# A helical minibinder against a Bro-N domain-containing protein

The binder covers a mostly helical surface of a Bro-N domain-containing protein, where aromatic and aliphatic side chains lie among small residues and scattered charges. It meets this surface with two helices and their connecting loop.

Target sequence: MTNQIQFSAFNFKSSQVRVITDPNQEHWFCGSDVCSILGYTNSRKALQDHCKEAGVTKRYISHSSGRKEAIFINEPNLYRLIIKSRKPEAEKFEAWVFEEVLPQIRKTGKYQAQQQLALPEPPKKYTFDFTEDELQSLVWAWFAFVRGIHTFRYIYPMFQKLGSNIAPEIYGQGFEYSHTAQSAHKILERITKDFDCDPMTNWRVLKHVRGFDPAFKKPTF

Starting binder: DELTEALRELMEAHEQLARAIEHVIRNGLSRDSRRELRRAKERFYRAEGRFARALHEALRRGRRRRQ

Co-folded model of the target and the binder:
């Protein structure tokens, strides 16, 4: 079984880098493959200039004309090369590490990817059939949830001023759970975009989808 | 007191409604998720009504005591 390292936080043509695993389960990256991806025109010089000797090793690999010697670098040296690259993708990786990953680790003690990073595999898609009544009911449930968020945002200042023990829970429901409403709204807007609002039927609920304010600053009624 | 209890029930119903919506979005509308969504919506509407009544009553009693 071939062990492949996926840098889920670094989606820069990573499938084209040869990787070997040493007995300590540390990963070593083909220096020329890394340099090619990162835009270094002279990979030998880039490796000499930016890598530390302790993280550089030589291995023979299979090649069409026999076995050839290749330079492999450890993970610290990989990062040294990324940081020095002028490729826009490498600059985006640096920014992501310093602006999102490290601050989240400092605040929470761990990192979980919150943004949808481009994964090697496209997202799975599912097709579901809805009756008209089922789709209307889903939209009405979403609107009920939105109305709850507005209620908790409205009452929160009063409970905070009173020093109530429940105020943090109200804040959570009004200000932290809005992401669920926003995410569902994007889906509902997309799947209902060809339907017209009809004030004489249950499709009247579409006015709430079309008029939704994701910042929750406009009243729903 | 009834106002506090009504508010806690409203918050619980709100969380249940969030989970039911997310379940449908993630896994589609099955017999089970359809039933879960309906139950969560009904609980939430009942909790809204209960909270509105409790708030109105608390405000009405407060005005009487202050006057």
């Amino acid at each position: 079984m071939t062990n492949q390292i996926q840098f889920s936080a670094f989606n820069f043509k990573s499938s084209q880098v040869r990787v070997i695993t040493d007995p300590n389960q540390e990963h070593w990256f083909c220096g020329s493959d890394v340099c090619s991806i990162l835009g270094y025109t002279n990979s030998r010089k880039a490796l000499q200039d930016h890598c530390k000797e302790a993280g550089v090793t030589k291995r023979y690999i299979s090649h069409s004309s026999g076995r050839k010697e290749a330079i492999f670098i450890n993970e610290p040296n990989l990062y040294r090369l990324i940081i020095k690259s002028r490729k826009p993708e490498a600059e985006k990786f640096e920014a992501w590490v310093f602006e999102e990953v490290l601050p989240q680790i400092r605040k929470t003690g761990k990192y979980q990817a919150q943004q949808q990073l481009a994964l090697p595999e496209p997202p799975k898609k599912y097709t579901f059939d809805f009756t008209e009544d089922e789709l209307q009911s889903l939209v009405w449930a979403w609107f009920a949830f939105v109305r709850g968020i507005h209620t908790f945002r409205y009452i929160y200042p009063m409970f905070q001023k009173l020093g109530s023990n429940i105020a943090p829970e109200i804040y959570g429901q009004g200000f932290e759970y809005s992401h669920t409403a926003q995410s569902a709204h994007k889906i509902l807007e997309r799947i209902t975009k060809d339907f017209d609002c009809d004030p004489m039927t249950n499709w009247r609920v579409l006015k709430h989808v079309r008029g939704f304010d994701p910042a929750f600053k406009k009243p729903t009624f | 007191d009834e106002l506090t209890e009504a508010l806690r029930e409203l918050m619980e119903a709100h969380e249940q409604l969030a989970r039911a919506i997310e379940h449908v979005i993630r896994n589609g509308l099955s017999r089970d998720s359809r039933r879960e969504l309906r139950r969560a919506k009904e609980r939430f509407y009942r909790a809204e009504g209960r909270f509105a009544r409790a708030l109105h009553e608390a405000l009405r009693r407060g005005r009487r005591r202050r006057q």

All structures are modelled, and every statement about binding rests on a computed assessment of the interface, not a measurement. Each round applies its swaps to the running best, initially the starting binder.

## Helix 1, the loop and outlying positions

Round 1 swaps H to N at position 14 and L to H at position 29, and predicted binding is weaker. On helix 1, N14 keeps a hydrogen bond to target Q173 but loses the one to the F145 backbone, along with contact with G148 and I149. In the binder's loop, H29 retains leucine's partners. The contacts suggest position 14 as the cause, though neither swap is isolated.

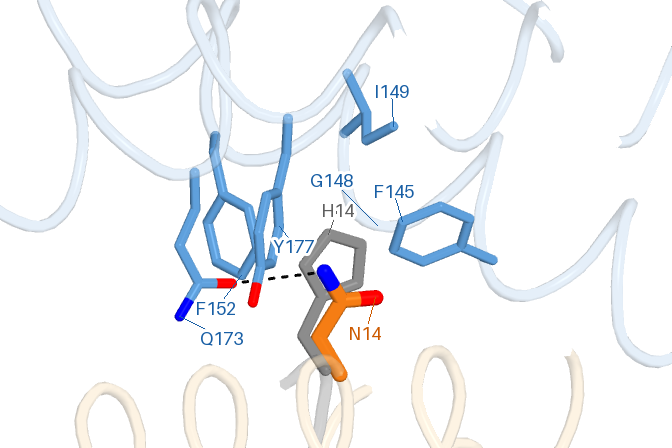
H to N at position 14, with the old side chain gray, the new one orange, and target residues including F145, F152 and Q173 blue. Only one of the repeated predictions is pictured each time, with dashes for its possible hydrogen bonds; a bond that most other predictions lack is treated as absent in the text.

Round 2, R to E at position 26 and G to A at position 49, scores below the running best. Neither helical position touches the target steadily, before or after. Binder E22 loses its packing against target T180, but the contacts offer no clear explanation.

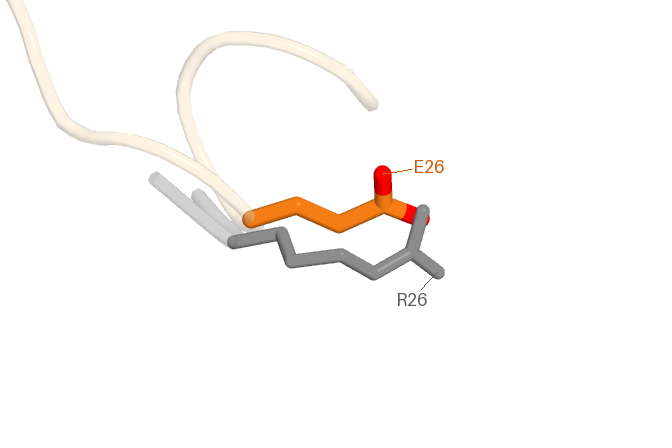
R to E at position 26, with no target residue near enough to draw.

With M to L at position 11 and A to M at position 20 in round 3, predicted affinity rises sharply. L11 keeps methionine's place among target F152, I166, E169, I170 and Q173, while M20 makes no lasting target contact. Elsewhere, binder V24 gains contact with target F130, and binder F51 with target I155. A less flexible leucine or a better-supported helix 1 could be responsible. Both swaps carry forward.

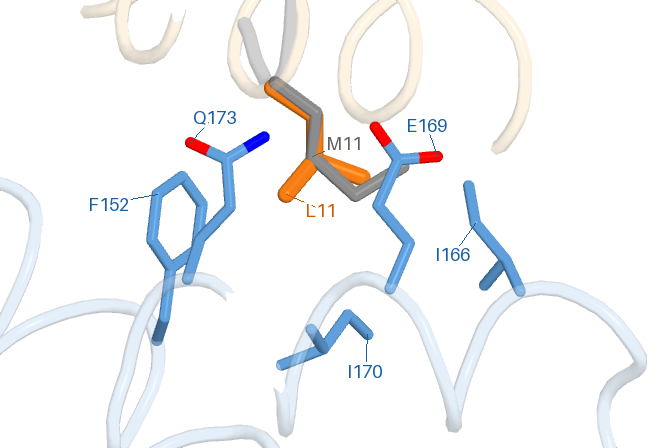
M to L at position 11, among target F152, I166, E169, I170 and Q173.

## The contact faces of both helices

Round 4 combines L to S at position 10, L to A at position 17 and N to D at position 27, and comes out far behind in the prediction. Beforehand, binder L10 rests against target F152, L17 covers target A144 and F145, and N27 grazes target F128. The variant cannot be placed reliably, plausibly because shrinking both leucines removes hydrophobic surface.

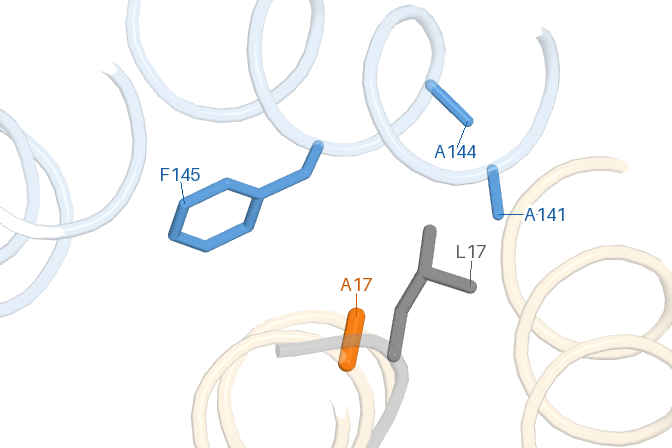
L to A at position 17, beside target A141, A144 and F145.

In round 5, R to Y at position 34 and F to D at position 44 make predicted binding much weaker. Both lie on helix 2, where R34 forms a salt bridge with target E134 and F44 lies over target A144 and G148. No dependable complex emerges. Burying a carboxylate in place of the ring is probably costly, although tyrosine may contribute.

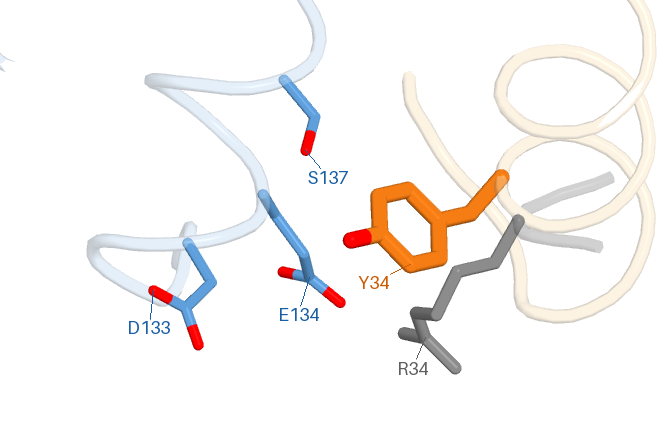
R to Y at position 34, near target D133, E134 and S137.

Round 6 introduces L to Y at position 11 and K to H at position 41, and predicted affinity falls. Y11 loses leucine's contacts with target I166 and I170 and the backbone hydrogen bond with Q173. H41 reaches target W140 but gives up lysine's hydrogen bonds to S137. Either loss could matter.

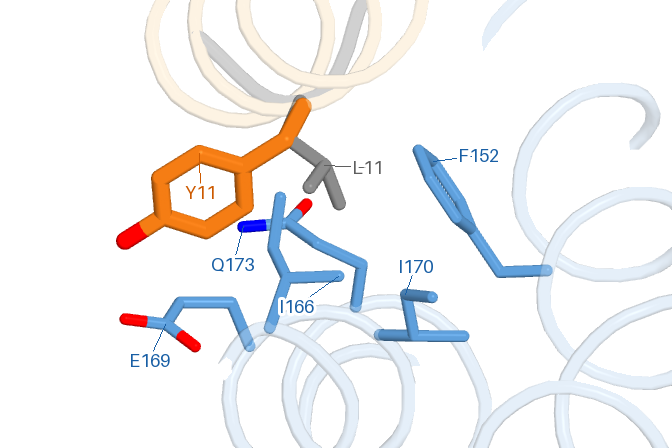
L to Y at position 11, with target F152, I166, I170 and Q173.

Round 7 makes L to F at position 10, E to Y at position 15 and E to K at position 48, and scores about level with the running best. F10 adds contact with target T151, while Y15 stays against target Y177 without glutamate's hydrogen bond to it. K48 replaces a salt bridge to target R147 with neighbouring positive charges. Gains and losses may cancel, and none of the swaps is kept.

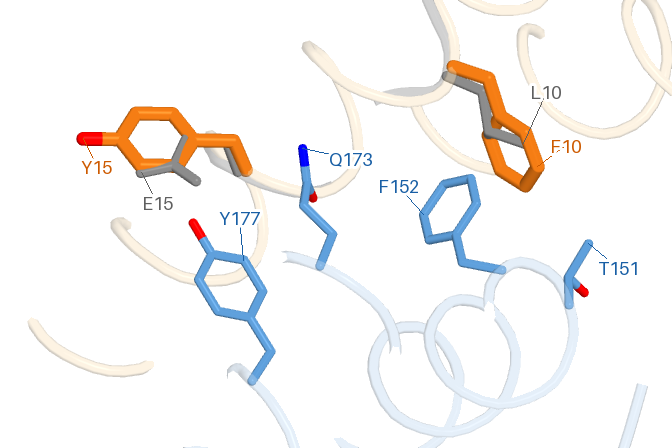
E to Y at position 15 and L to F at position 10, with target T151, F152, Q173 and Y177.

A to G at position 18, alone in round 8, comes out ahead in the prediction and is kept. Alanine on helix 1 sits against target F145 and Y177, whereas glycine only brushes F145 and T180. Glycine usually destabilizes helices, but removing the methyl group may ease crowding against the aromatic rings.

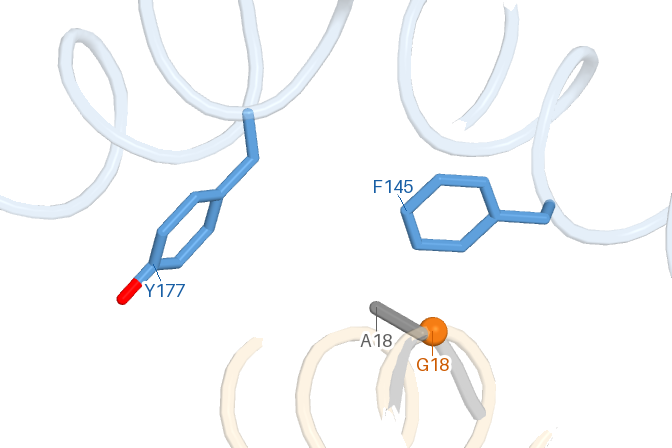
A to G at position 18, facing target F145 and Y177.

Round 9 swaps F to W at position 51, leaving predicted affinity essentially unchanged. Phenylalanine on helix 2 contacts target I155, while the larger tryptophan merely skims T151 and I155. The extra ring surface apparently goes unused, and F51 stays.

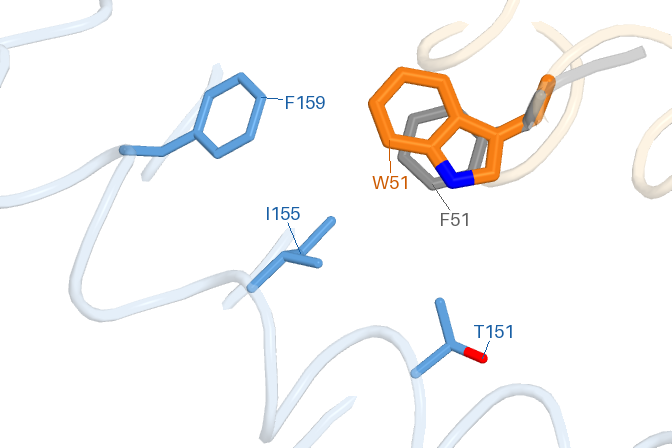
F to W at position 51, near target T151, I155 and F159.

R to H at position 34, in round 10, also scores about even. Histidine stays against target E134 and trades the salt bridge for a hydrogen bond to S137, which may compensate. The running best retains arginine.

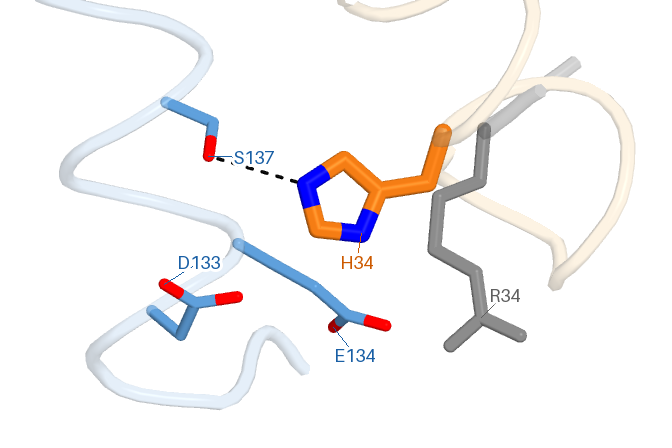
R to H at position 34, beside target D133, E134 and S137.

## The loop region and the helix 1 core

Round 11 brings L to F at position 17, G to F at position 28 and R to N at position 34, and predicted affinity falls steeply. No trustworthy placement remains to inspect. The new rings might crowd target A144 and F145, where binder L17 fits, or target F128 and F130, which binder G28 lightly meets. Asparagine also cannot preserve the salt bridge, though round 10 suggests that loss is tolerable.

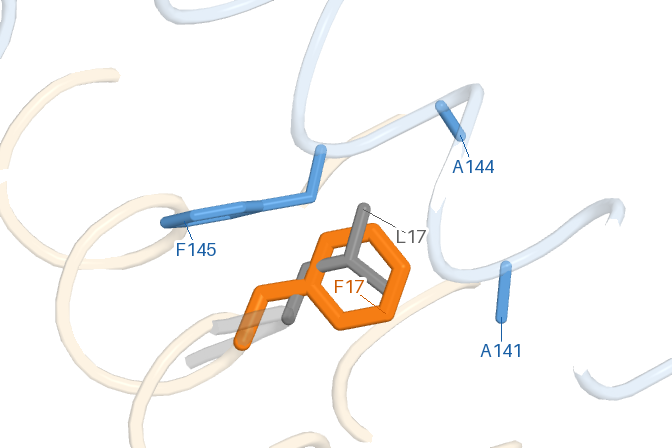
L to F at position 17, with target A141, A144 and F145.

Round 12 pairs H to M at position 14 with F to W at position 51 and scores far below the running best. The resulting complex is too uncertain to interpret. Because W51 alone changes little, M14 is the likely cause. Methionine cannot reproduce histidine's hydrogen bonds to target Q173 and the backbone of F145 and I149.

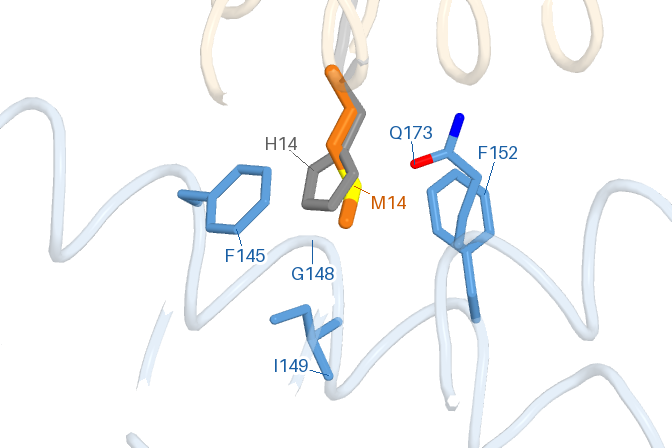
H to M at position 14, among target F145, G148, I149, F152 and Q173.

In round 13, L to V at position 29, R to H at position 34 and A to K at position 52 give stronger predicted binding. V29 keeps the loop against target F130 and E134, while H34 contacts target D133 and E134 and hydrogen-bonds to S137. Binder L17 gains target A141, and binder K41 exchanges its bonds to target S137 for contact with W140. Unlike alanine, K52 approaches target R147, a like charge, so the contacts do not fully explain the gain. H34 alone is neutral, which implicates the other swaps or the combination. All three carry forward.

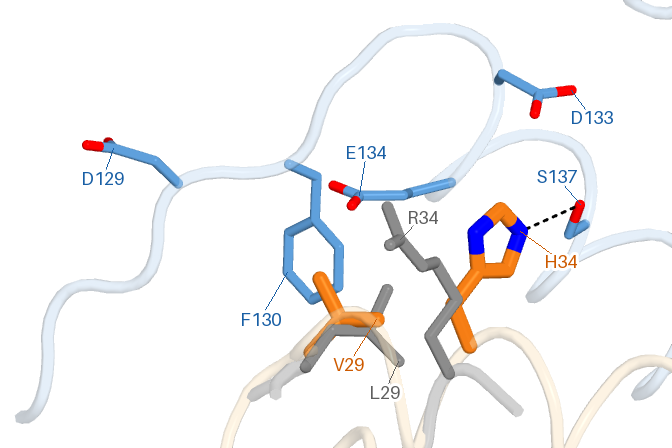
R to H at position 34 and L to V at position 29, with target F130, D133, E134 and S137.

Round 14, L to V at position 7 and L to Y at position 11, is roughly tied in the prediction and is not retained. V7 keeps leucine's hydrophobic partners, while Y11 again loses target I170 but this time holds I166. New contacts from binder L3 and T4 to target F159 and I166, respectively, may offset the loss.

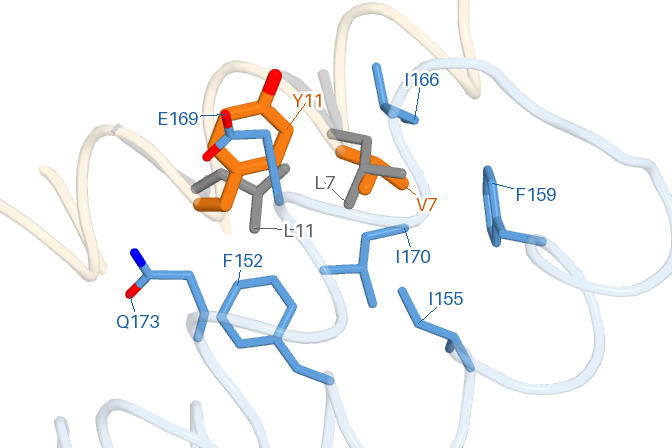
L to Y at position 11 and L to V at position 7, with target F152, I155, F159, I166 and I170.

With G to E at position 28 in round 15, predicted binding is weaker. Glutamate loses glycine's faint contact with target F128 and F130, and binder L11 and E15 lose their backbone hydrogen bonds with target Q173. The loop may need a conformation that glycine adopts more easily.

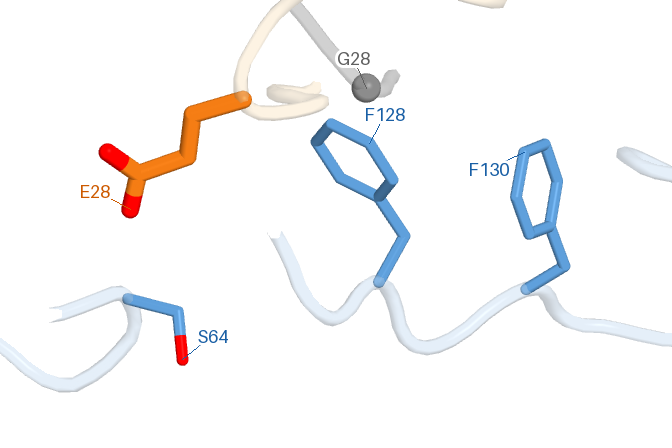
G to E at position 28, near target S64, F128 and F130.

## The whole interface

The overall best is the round 13 design, with L11, G18, M20, V29, H34 and K52. It scores far above the starting binder, and its interface is predicted with confidence.

Final binder: DELTEALRELLEAHEQLGRMIEHVIRNGVSRDSHRELRRAKERFYRAEGRFKRALHEALRRGRRRRQ

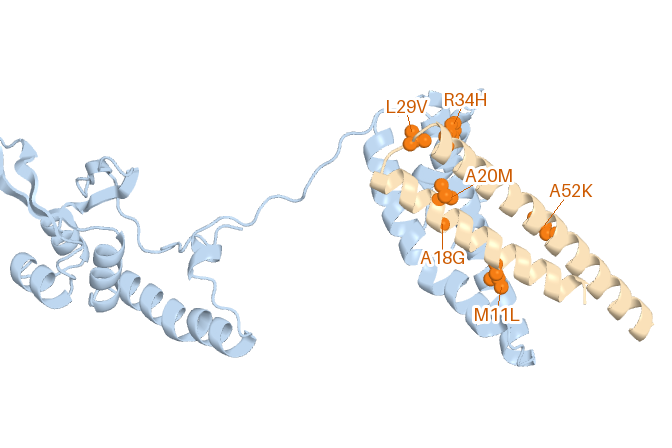
The final complex, with the target pale blue, the binder pale orange and side chains that differ from the start as orange spheres.

The predictions favor a hydrophobic stripe along helix 1: binder positions 7, 10 and 11 cover the target patch around F152, I166 and I170, while L17 and I21 cover target A141 and F145. Within that stripe they favor a hydrogen-bonding histidine at position 14 and glycine at 18. In the loop, glycine at 28 and an aliphatic residue at 29 suit the model. On helix 2, the favored design lays F44 over target A144 and G148, and either arginine or histidine at 34 serves the polar edge around target E134.

The predictions argue against replacing binder H14 or G28. On the less certain evidence of combined swaps, they also disfavor small residues at 10 and 17, aromatic bulk at 17, and negative charge at 44.